Biochemist: The target is sirohydrochlorin cobaltochelatase from Gammaproteobacteria, and the design is a 67-residue minibinder.

Target sequence: MSNSLLLVAHGSRRESSNDEVRHVAMQLQQQLNKPDIEVYCAFLELASPSIAEGLKHCIETGTQQVTVLPYFLSAGRHVSTDIPAIIKEVQALYPDVDIQIIPHLGAATAIPEVLAQLTIKRINASLSSTQKPENIC

Starting design: SLKITQQEFEFLLILLALLQVMYRRSSDKERKAEIAEAIALVEALMQVFGDDHPEDYERLYKEYLGN

The two are predicted to dock like this:
């Protein structure tokens, strides 16, 4: 049973921009060395398929899991609000399918939190290293 | 302490693959630099998993991104 990866972009009236997304999806498929992952793409607006149509297609192939991957480097409220809302609506229609979203890796969502956590971990490790044994006792 | 589950690590491998594709396709120096920063962040998160699960790190990396 394959797992589906749905690459989601904003969509554009400029079809060459939509074709770029389709090419990224094809290259992502090639970059992944996992034959049970099938990569598809979908668009929030202005291009086919829509996100809902893309999710339905993945589900109709019989996949057990759909992973949604936002293809936005500089995302605003669309990535933080609109895409999760669409996923929630589709999830309600197909409660037995696991639909998950990977955190966006641009400026807006997970990166500052992750960076803060890594900084805290590095600070704690440094404090342990710089406090010599005589201070530990 | 920060912990990364295996499922989260598998998502990071997929994200790394996407970022590598984006880096190769970008011709804009500023955009390449932004993508490189994101790659470095993802690799740092992957190392958190690798510190706790070194054998699983090697196996999964090869499974998703190796030949």

Where does the binder sit?

Structural biologist: On a largely hydrophobic surface of helices and strands, with polar residues along its rim. Every structure and outcome here is predicted, not measured. The binder's first helix supplies most of the interface, its second meets a target helix, and its third lies along the target loop carrying Asn33 and Lys34. Each trial is compared with the reference, the best design so far, initially the starting sequence.

Biochemist: What happens with F11H and E63N?

Structural biologist: The variant is a far poorer predicted binder, with no reliable pose. In the reference, first-helix Phe11 rests on target Thr67, Gln100 and Ile102, and third-helix Glu63 forms a salt bridge with target Lys34. Histidine is more polar and asparagine lacks the charge, so either could be responsible.

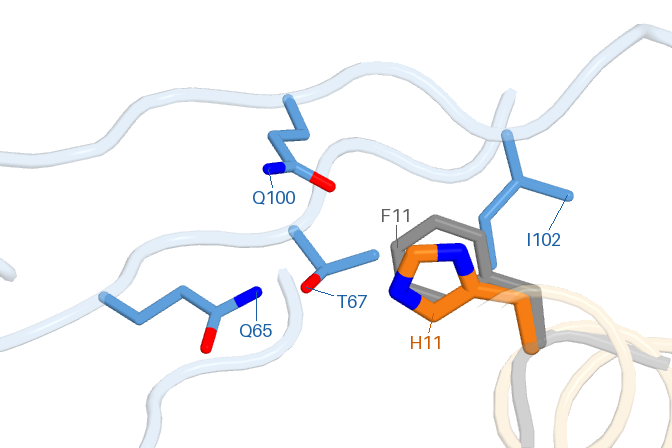
F11H, with the old side chain gray, the new one orange, and target Thr67, Gln100 and Ile102 blue. Throughout, dashed lines are the polar contacts of just the one model drawn; the discussion ignores those that don't recur across predictions.

Biochemist: And I14T with R31F?

Structural biologist: That pair is computed to be strongly unfavorable, leaving the binder's placement uncertain. Binder Ile14 nestles against target Leu5 and Ile102, strand residues that plausibly suit a smaller, polar threonine less well. Binder Arg31, in the second helix, has no stable contact to lose.

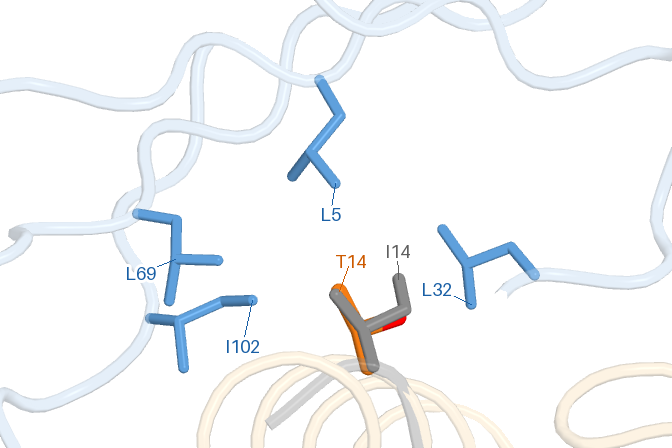
I14T beside target Leu5, Leu32, Leu69 and Ile102.

Biochemist: How about L18I, I35M and A44Y?

Structural biologist: This is expected to be a much weaker binder, and no dependable complex emerges. First-helix Leu18 lies against target Leu7, Leu69 and Tyr71; isoleucine branches nearer the backbone and may fit differently. Binder Ile35 and Ala44 only graze the target, though tyrosine adds considerable bulk.

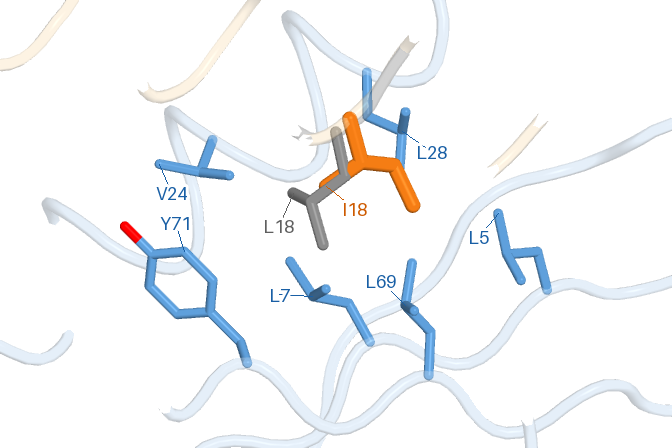
L18I among target Leu7, Leu69 and Tyr71.

Biochemist: What do L19Y and R24H do?

Structural biologist: The result is far inferior by the score, without a settled pose. On the first helix, Leu19 just brushes target Leu105, while Arg24 hydrogen-bonds to target Gln31. Tyrosine may crowd its surroundings, but the two effects cannot be separated.

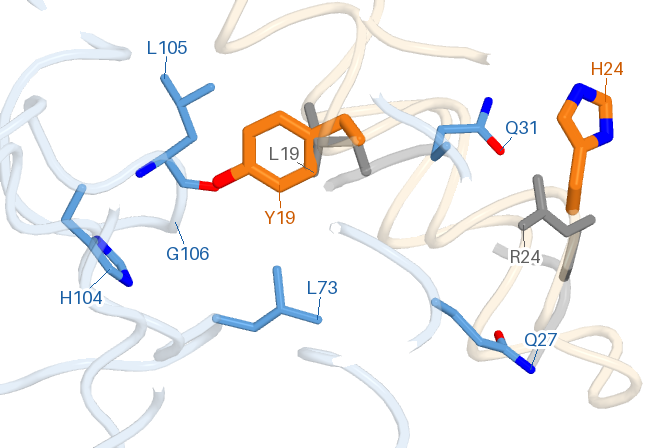
L19Y and R24H with target Gln27, Gln31 and Leu105.

Biochemist: And F11M, R31Y and G66N together?

Structural biologist: They are computed to be highly unfavorable, and the docking becomes uncertain. Methionine stays hydrophobic but gives up the flat ring covering target Ile102. Gly66, in the binder's tail, makes a backbone hydrogen bond to target Asn33 that may depend on glycine's flexibility.

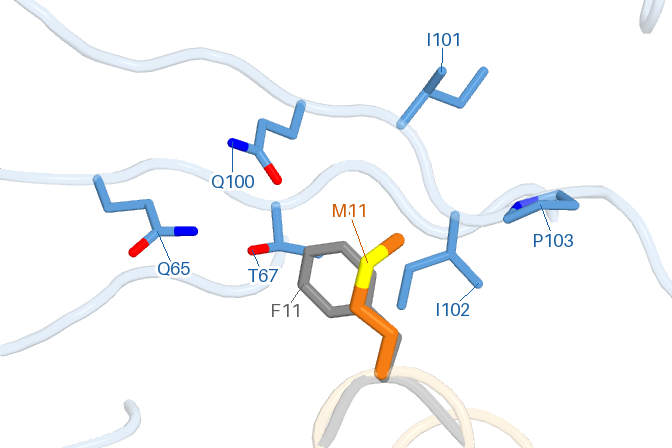
F11M near target Thr67, Gln100 and Ile102.

Biochemist: What about F11T, M22I and K62L?

Structural biologist: That makes a much poorer predicted binder, with unresolved contacts. The Phe11 ring goes again, and first-helix Met22, which reaches target Tyr71 and Leu73, becomes shorter and branched. Binder Lys62 scarcely meets target Asn33, so the first two edits seem likelier causes.

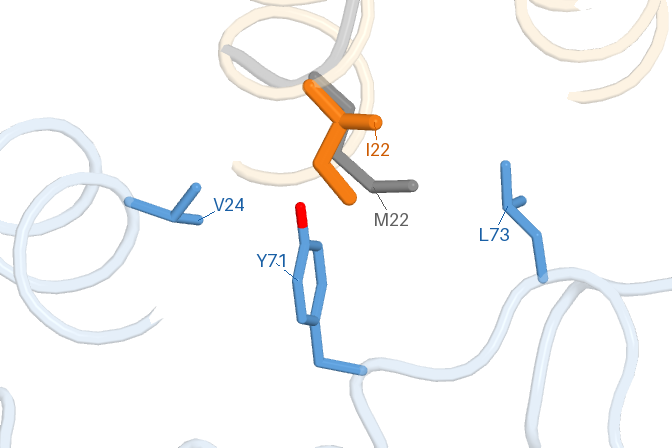
M22I with target Val24, Tyr71 and Leu73.

Biochemist: How do Q7S, L18N and Q20N fare?

Structural biologist: The design is expected to be a far weaker binder and cannot be placed reliably. Binder Asn18 would put an amide among target leucines, probably without hydrogen-bond partners. Shortening first-helix Gln7 and Gln20 may also break their respective hydrogen bonds to target Gln100 and Gln31.

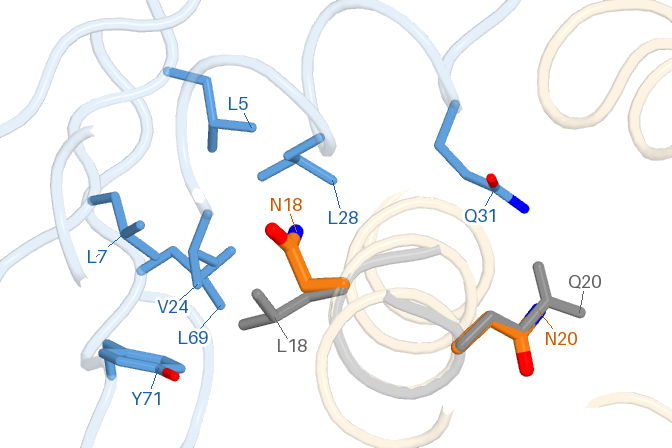
L18N and Q20N alongside target Leu7, Gln31, Leu69 and Tyr71.

Biochemist: And L2A with L15F?

Structural biologist: By the score, it is greatly inferior, and its pose is unclear. Leu2, in the binder's opening loop, leans on target Gln117, and first-helix Leu15 on target Leu69 and Ile102. Alanine offers less surface, while a rigid ring may be too large against those strands.

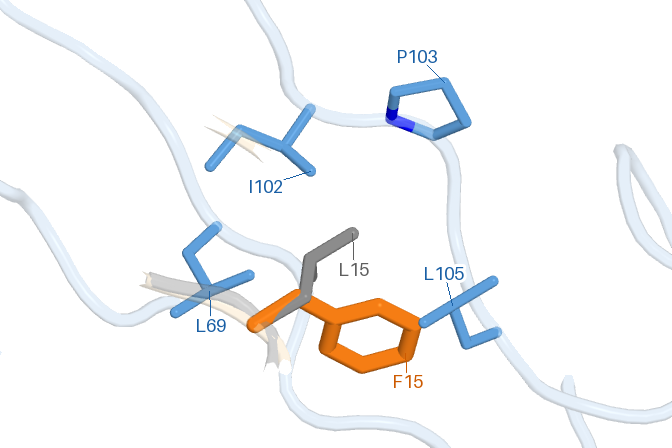
L15F beside target Leu69, Ile102 and Leu105.

Biochemist: What comes of V42K, D51E and Y64G?

Structural biologist: The combination is computed to be very unfavorable, with no trustworthy pose. Third-helix Tyr64 lies against target Lys34 and Ile37, and its backbone hydrogen-bonds to that of target Asn33. Glycine removes the ring and may loosen the helix. Binder Val42 and Asp51 make little or no contact, although a new charge could disturb folding.

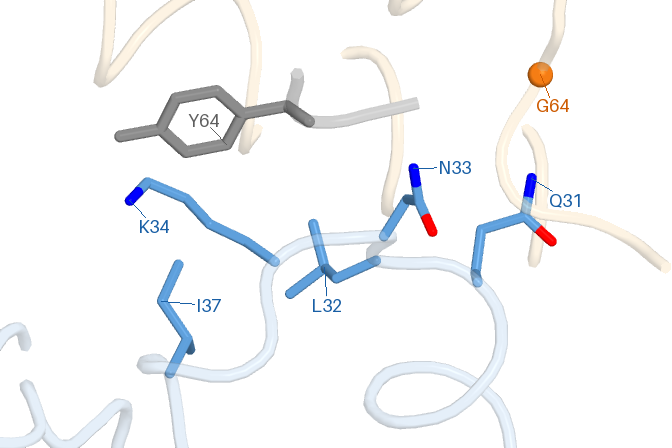
Y64G near target Asn33, Lys34 and Ile37.

Biochemist: What about L18F, R31G and D51N?

Structural biologist: This is a poorer predicted binder. Binder Phe18 keeps leucine's partners and adds target Val24 and Leu105, but the pose shifts. Binder Ile14 loses target Ile102, binder Val21 loses target Val24, and binder Leu45 trades target Val114 for Leu115. Neither Gly31 nor Asn51 holds a contact. The ring may gain packing at its neighbors' expense.

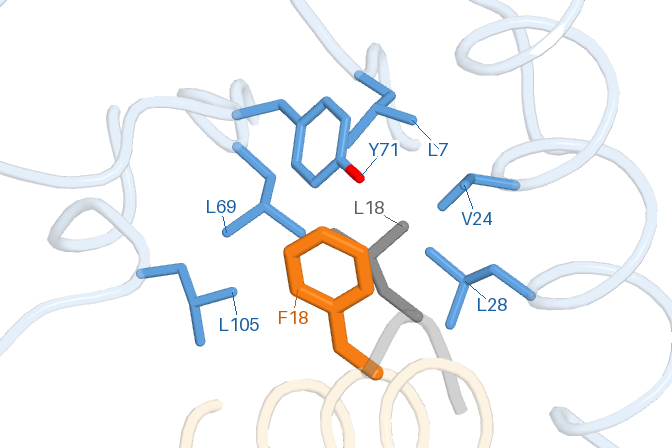
L18F among target Leu7, Val24, Leu69, Tyr71 and Leu105.

Biochemist: And I14W, R25S and R31Y?

Structural biologist: A much weaker binder is expected, with no definite placement. First-helix Arg25 forms a salt bridge with target Glu20 and rests on target Gln27; serine has neither its charge nor its reach. Tryptophan may also overfill the space binder Ile14 occupies.

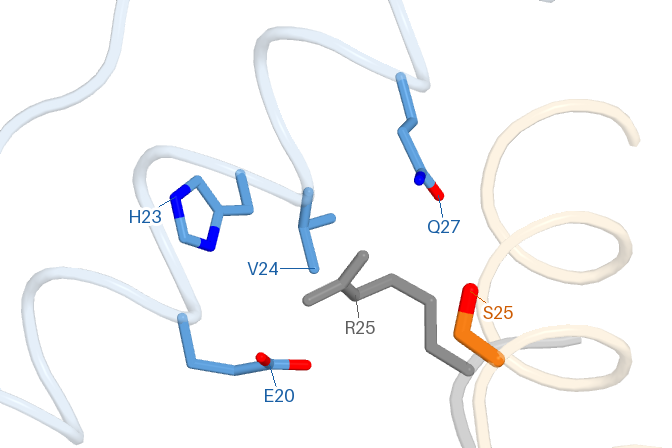
R25S with target Glu20, His23 and Gln27.

Biochemist: How do L15A, Q20M and R24W turn out?

Structural biologist: Far inferior by the score, with the new contacts unknown. Binder Leu15 is trimmed, and both binder side chains that hydrogen-bond to target Gln31 become largely hydrophobic, which may suit that polar rim poorly.

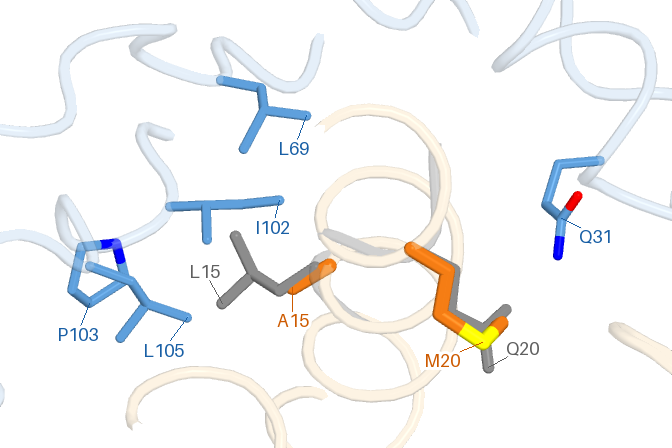
L15A and Q20M alongside target Gln31, Leu69 and Ile102.

Biochemist: What happens with L15R and R31H?

Structural biologist: They are computed to be strongly unfavorable, and no reliable pose remains. Binder Arg15 would bring a long, charged side chain toward target Leu69 and Ile102, where burying it is probably costly.

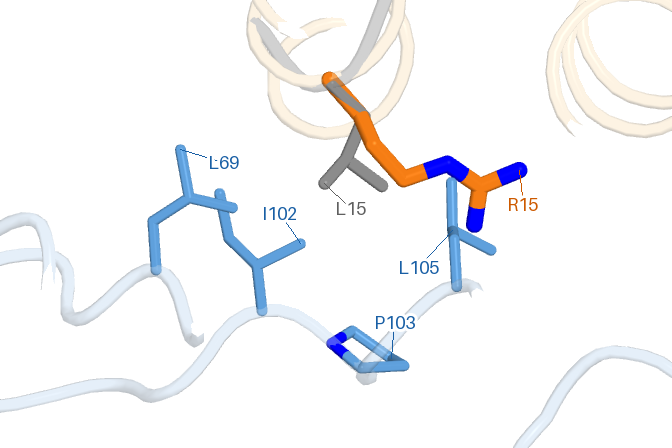
L15R near target Leu69, Ile102 and Leu105.

Biochemist: And R24Q with S26A?

Structural biologist: This is a better predicted binder and becomes the reference, carrying both edits forward. Binder Gln24 only grazes target Gln31, where arginine made a hydrogen bond, and binder loop position 26 has no stable contact before or after. The contacts do not explain the gain.

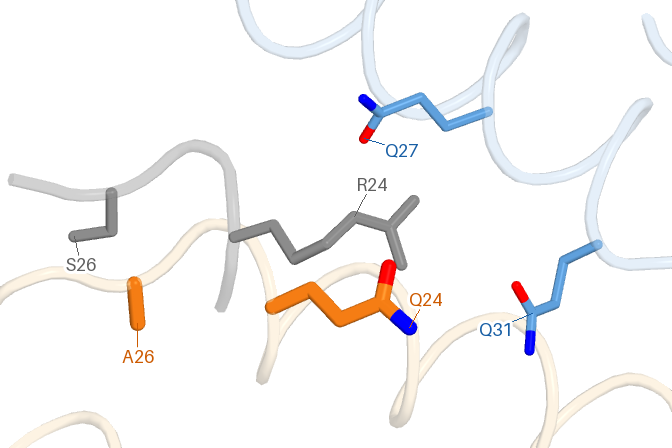
R24Q and S26A with target Gln27 and Gln31.

Biochemist: What do L18I, R31I and Y64I do?

Structural biologist: The variant is expected to be a far weaker binder, its pose unresolved. In this reference, binder Leu18 also meets target Leu28, and binder Arg31 brushes target Leu73. Isoleucine may misfit the leucine's pocket, and it lacks the ring that binder Tyr64 lays against target Lys34 and Ile37.

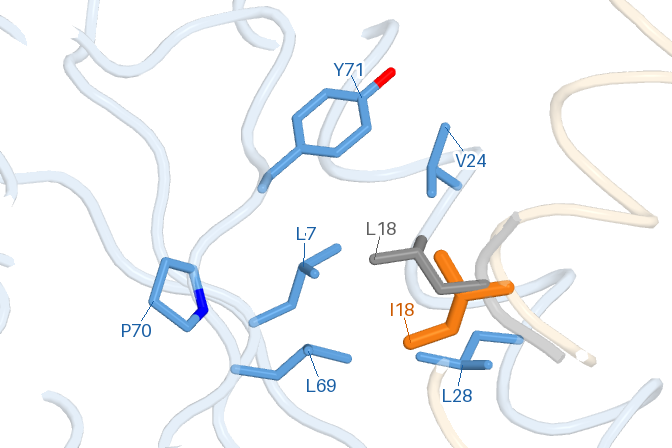
L18I among target Leu7, Leu28, Leu69 and Tyr71.

Biochemist: How about L41G, V42I and A44V?

Structural biologist: That design is markedly inferior by the score and has no convincing placement. In the reference's second helix, Leu41 and Val42 merely skim target Ile123 and Leu105, respectively, and Ala44 makes no lasting contact. Lost contacts explain little; glycine may destabilize the helix itself.

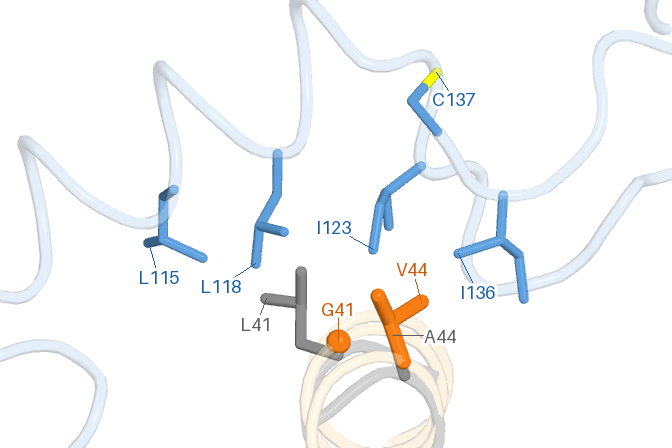
L41G and A44V beside target Leu115, Leu118 and Ile123.

Biochemist: And L15S, R31G and E58A?

Structural biologist: Together they are computed to be favorable, and all three enter the reference. Binder Leu15 rests on target Leu105 beforehand, whereas Ser15 lightly touches target Leu69 and Ile102. Binder Gly31 and third-helix Ala58 hold no contacts. The pose shifts: binder Val42 now packs against target Leu105, binder Val48 against target Leu118, and binder Lys62 gains a backbone hydrogen bond to target Asn33. Serine may make room for this, but no edit is isolated, and the similarly small L15A belongs to a much poorer combination.

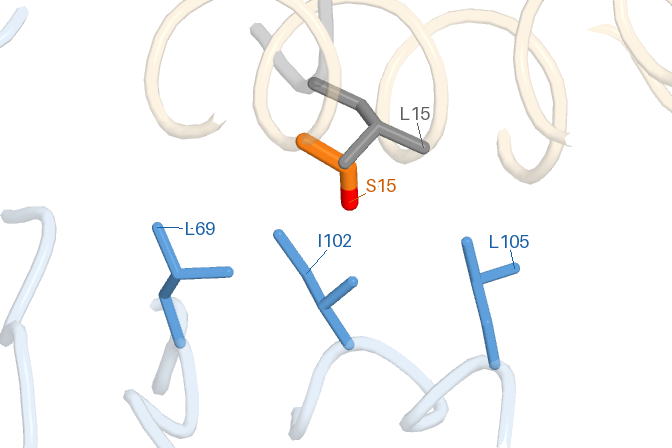
L15S with target Leu69, Ile102 and Leu105.

Biochemist: What about V21S, L45K and D51G?

Structural biologist: They give a far poorer predicted binder with uncertain docking. First-helix Val21 sits against target Val24, Gln27 and Gln31, and second-helix Leu45 against target Val114. Polar and charged replacements probably spoil that packing. Binder Asp51 hardly reaches target Lys121.

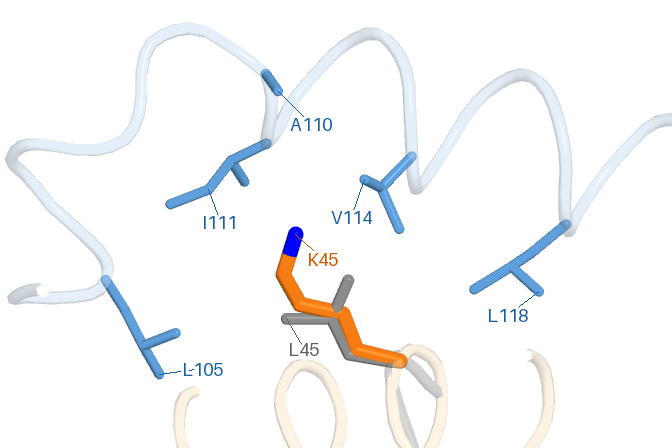
L45K near target Ile111, Val114 and Leu118.

Biochemist: And M22Q, A44W and V48D?

Structural biologist: These are computed to be very unfavorable, with no dependable pose. Glutamine puts an amide where binder Met22 meets target Tyr71 and Leu73. Target Leu118, grazed by binder Ala44 and covered by binder Val48, would face both bulk and charge, a likely mismatch.

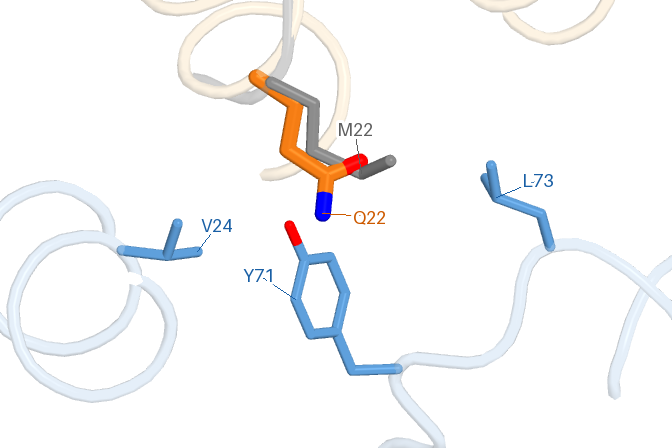
M22Q beside target Val24, Tyr71 and Leu73.

Biochemist: Which design is best overall?

Structural biologist: The one carrying L15S, R24Q, S26A, R31G and E58A. It is expected to be a much stronger binder than the start, with a confidently modelled interface.

Final design: SLKITQQEFEFLLISLALLQVMYQRASDKEGKAEIAEAIALVEALMQVFGDDHPEDYARLYKEYLGN

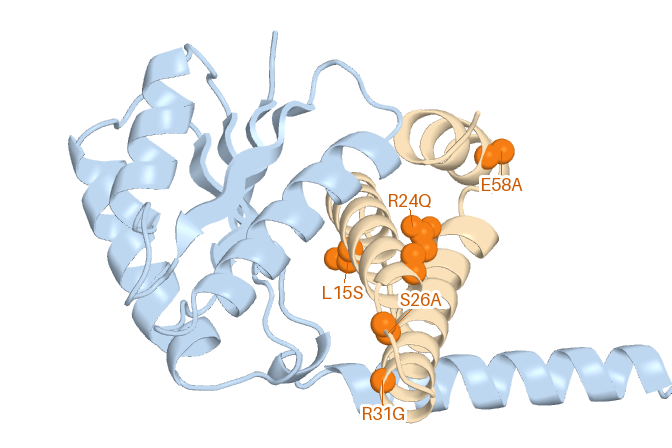
The whole final complex, with the target pale blue, the binder pale orange and side chains differing from the start as orange spheres.

Biochemist: So what does this target want from a binder?

Structural biologist: The predictions favor a hydrophobic first-helix face of the right shape: aromatic Phe11, aliphatic Ile14, Leu18 and Val21, small Ala17 and flexible Met22. At its edges, binder Gln7 and Gln20 hydrogen-bond to target glutamines, and binder Arg25 pairs with target Glu20. The second helix adds nonpolar Leu41, Val42, Leu45 and Val48. Binder Glu63, Tyr64 and nearby backbone groups hold the target's Asn33 and Lys34 loop.

Serine at binder position 15 and glutamine at 24 are favored in the company of their partner edits. The predictions disfavor combinations that put polarity or charge into the main hydrophobic contacts, enlarge binder positions 14, 15 or 18, or remove the rings at 11 and 64. Since every trial combines edits, each single-position preference remains an inference.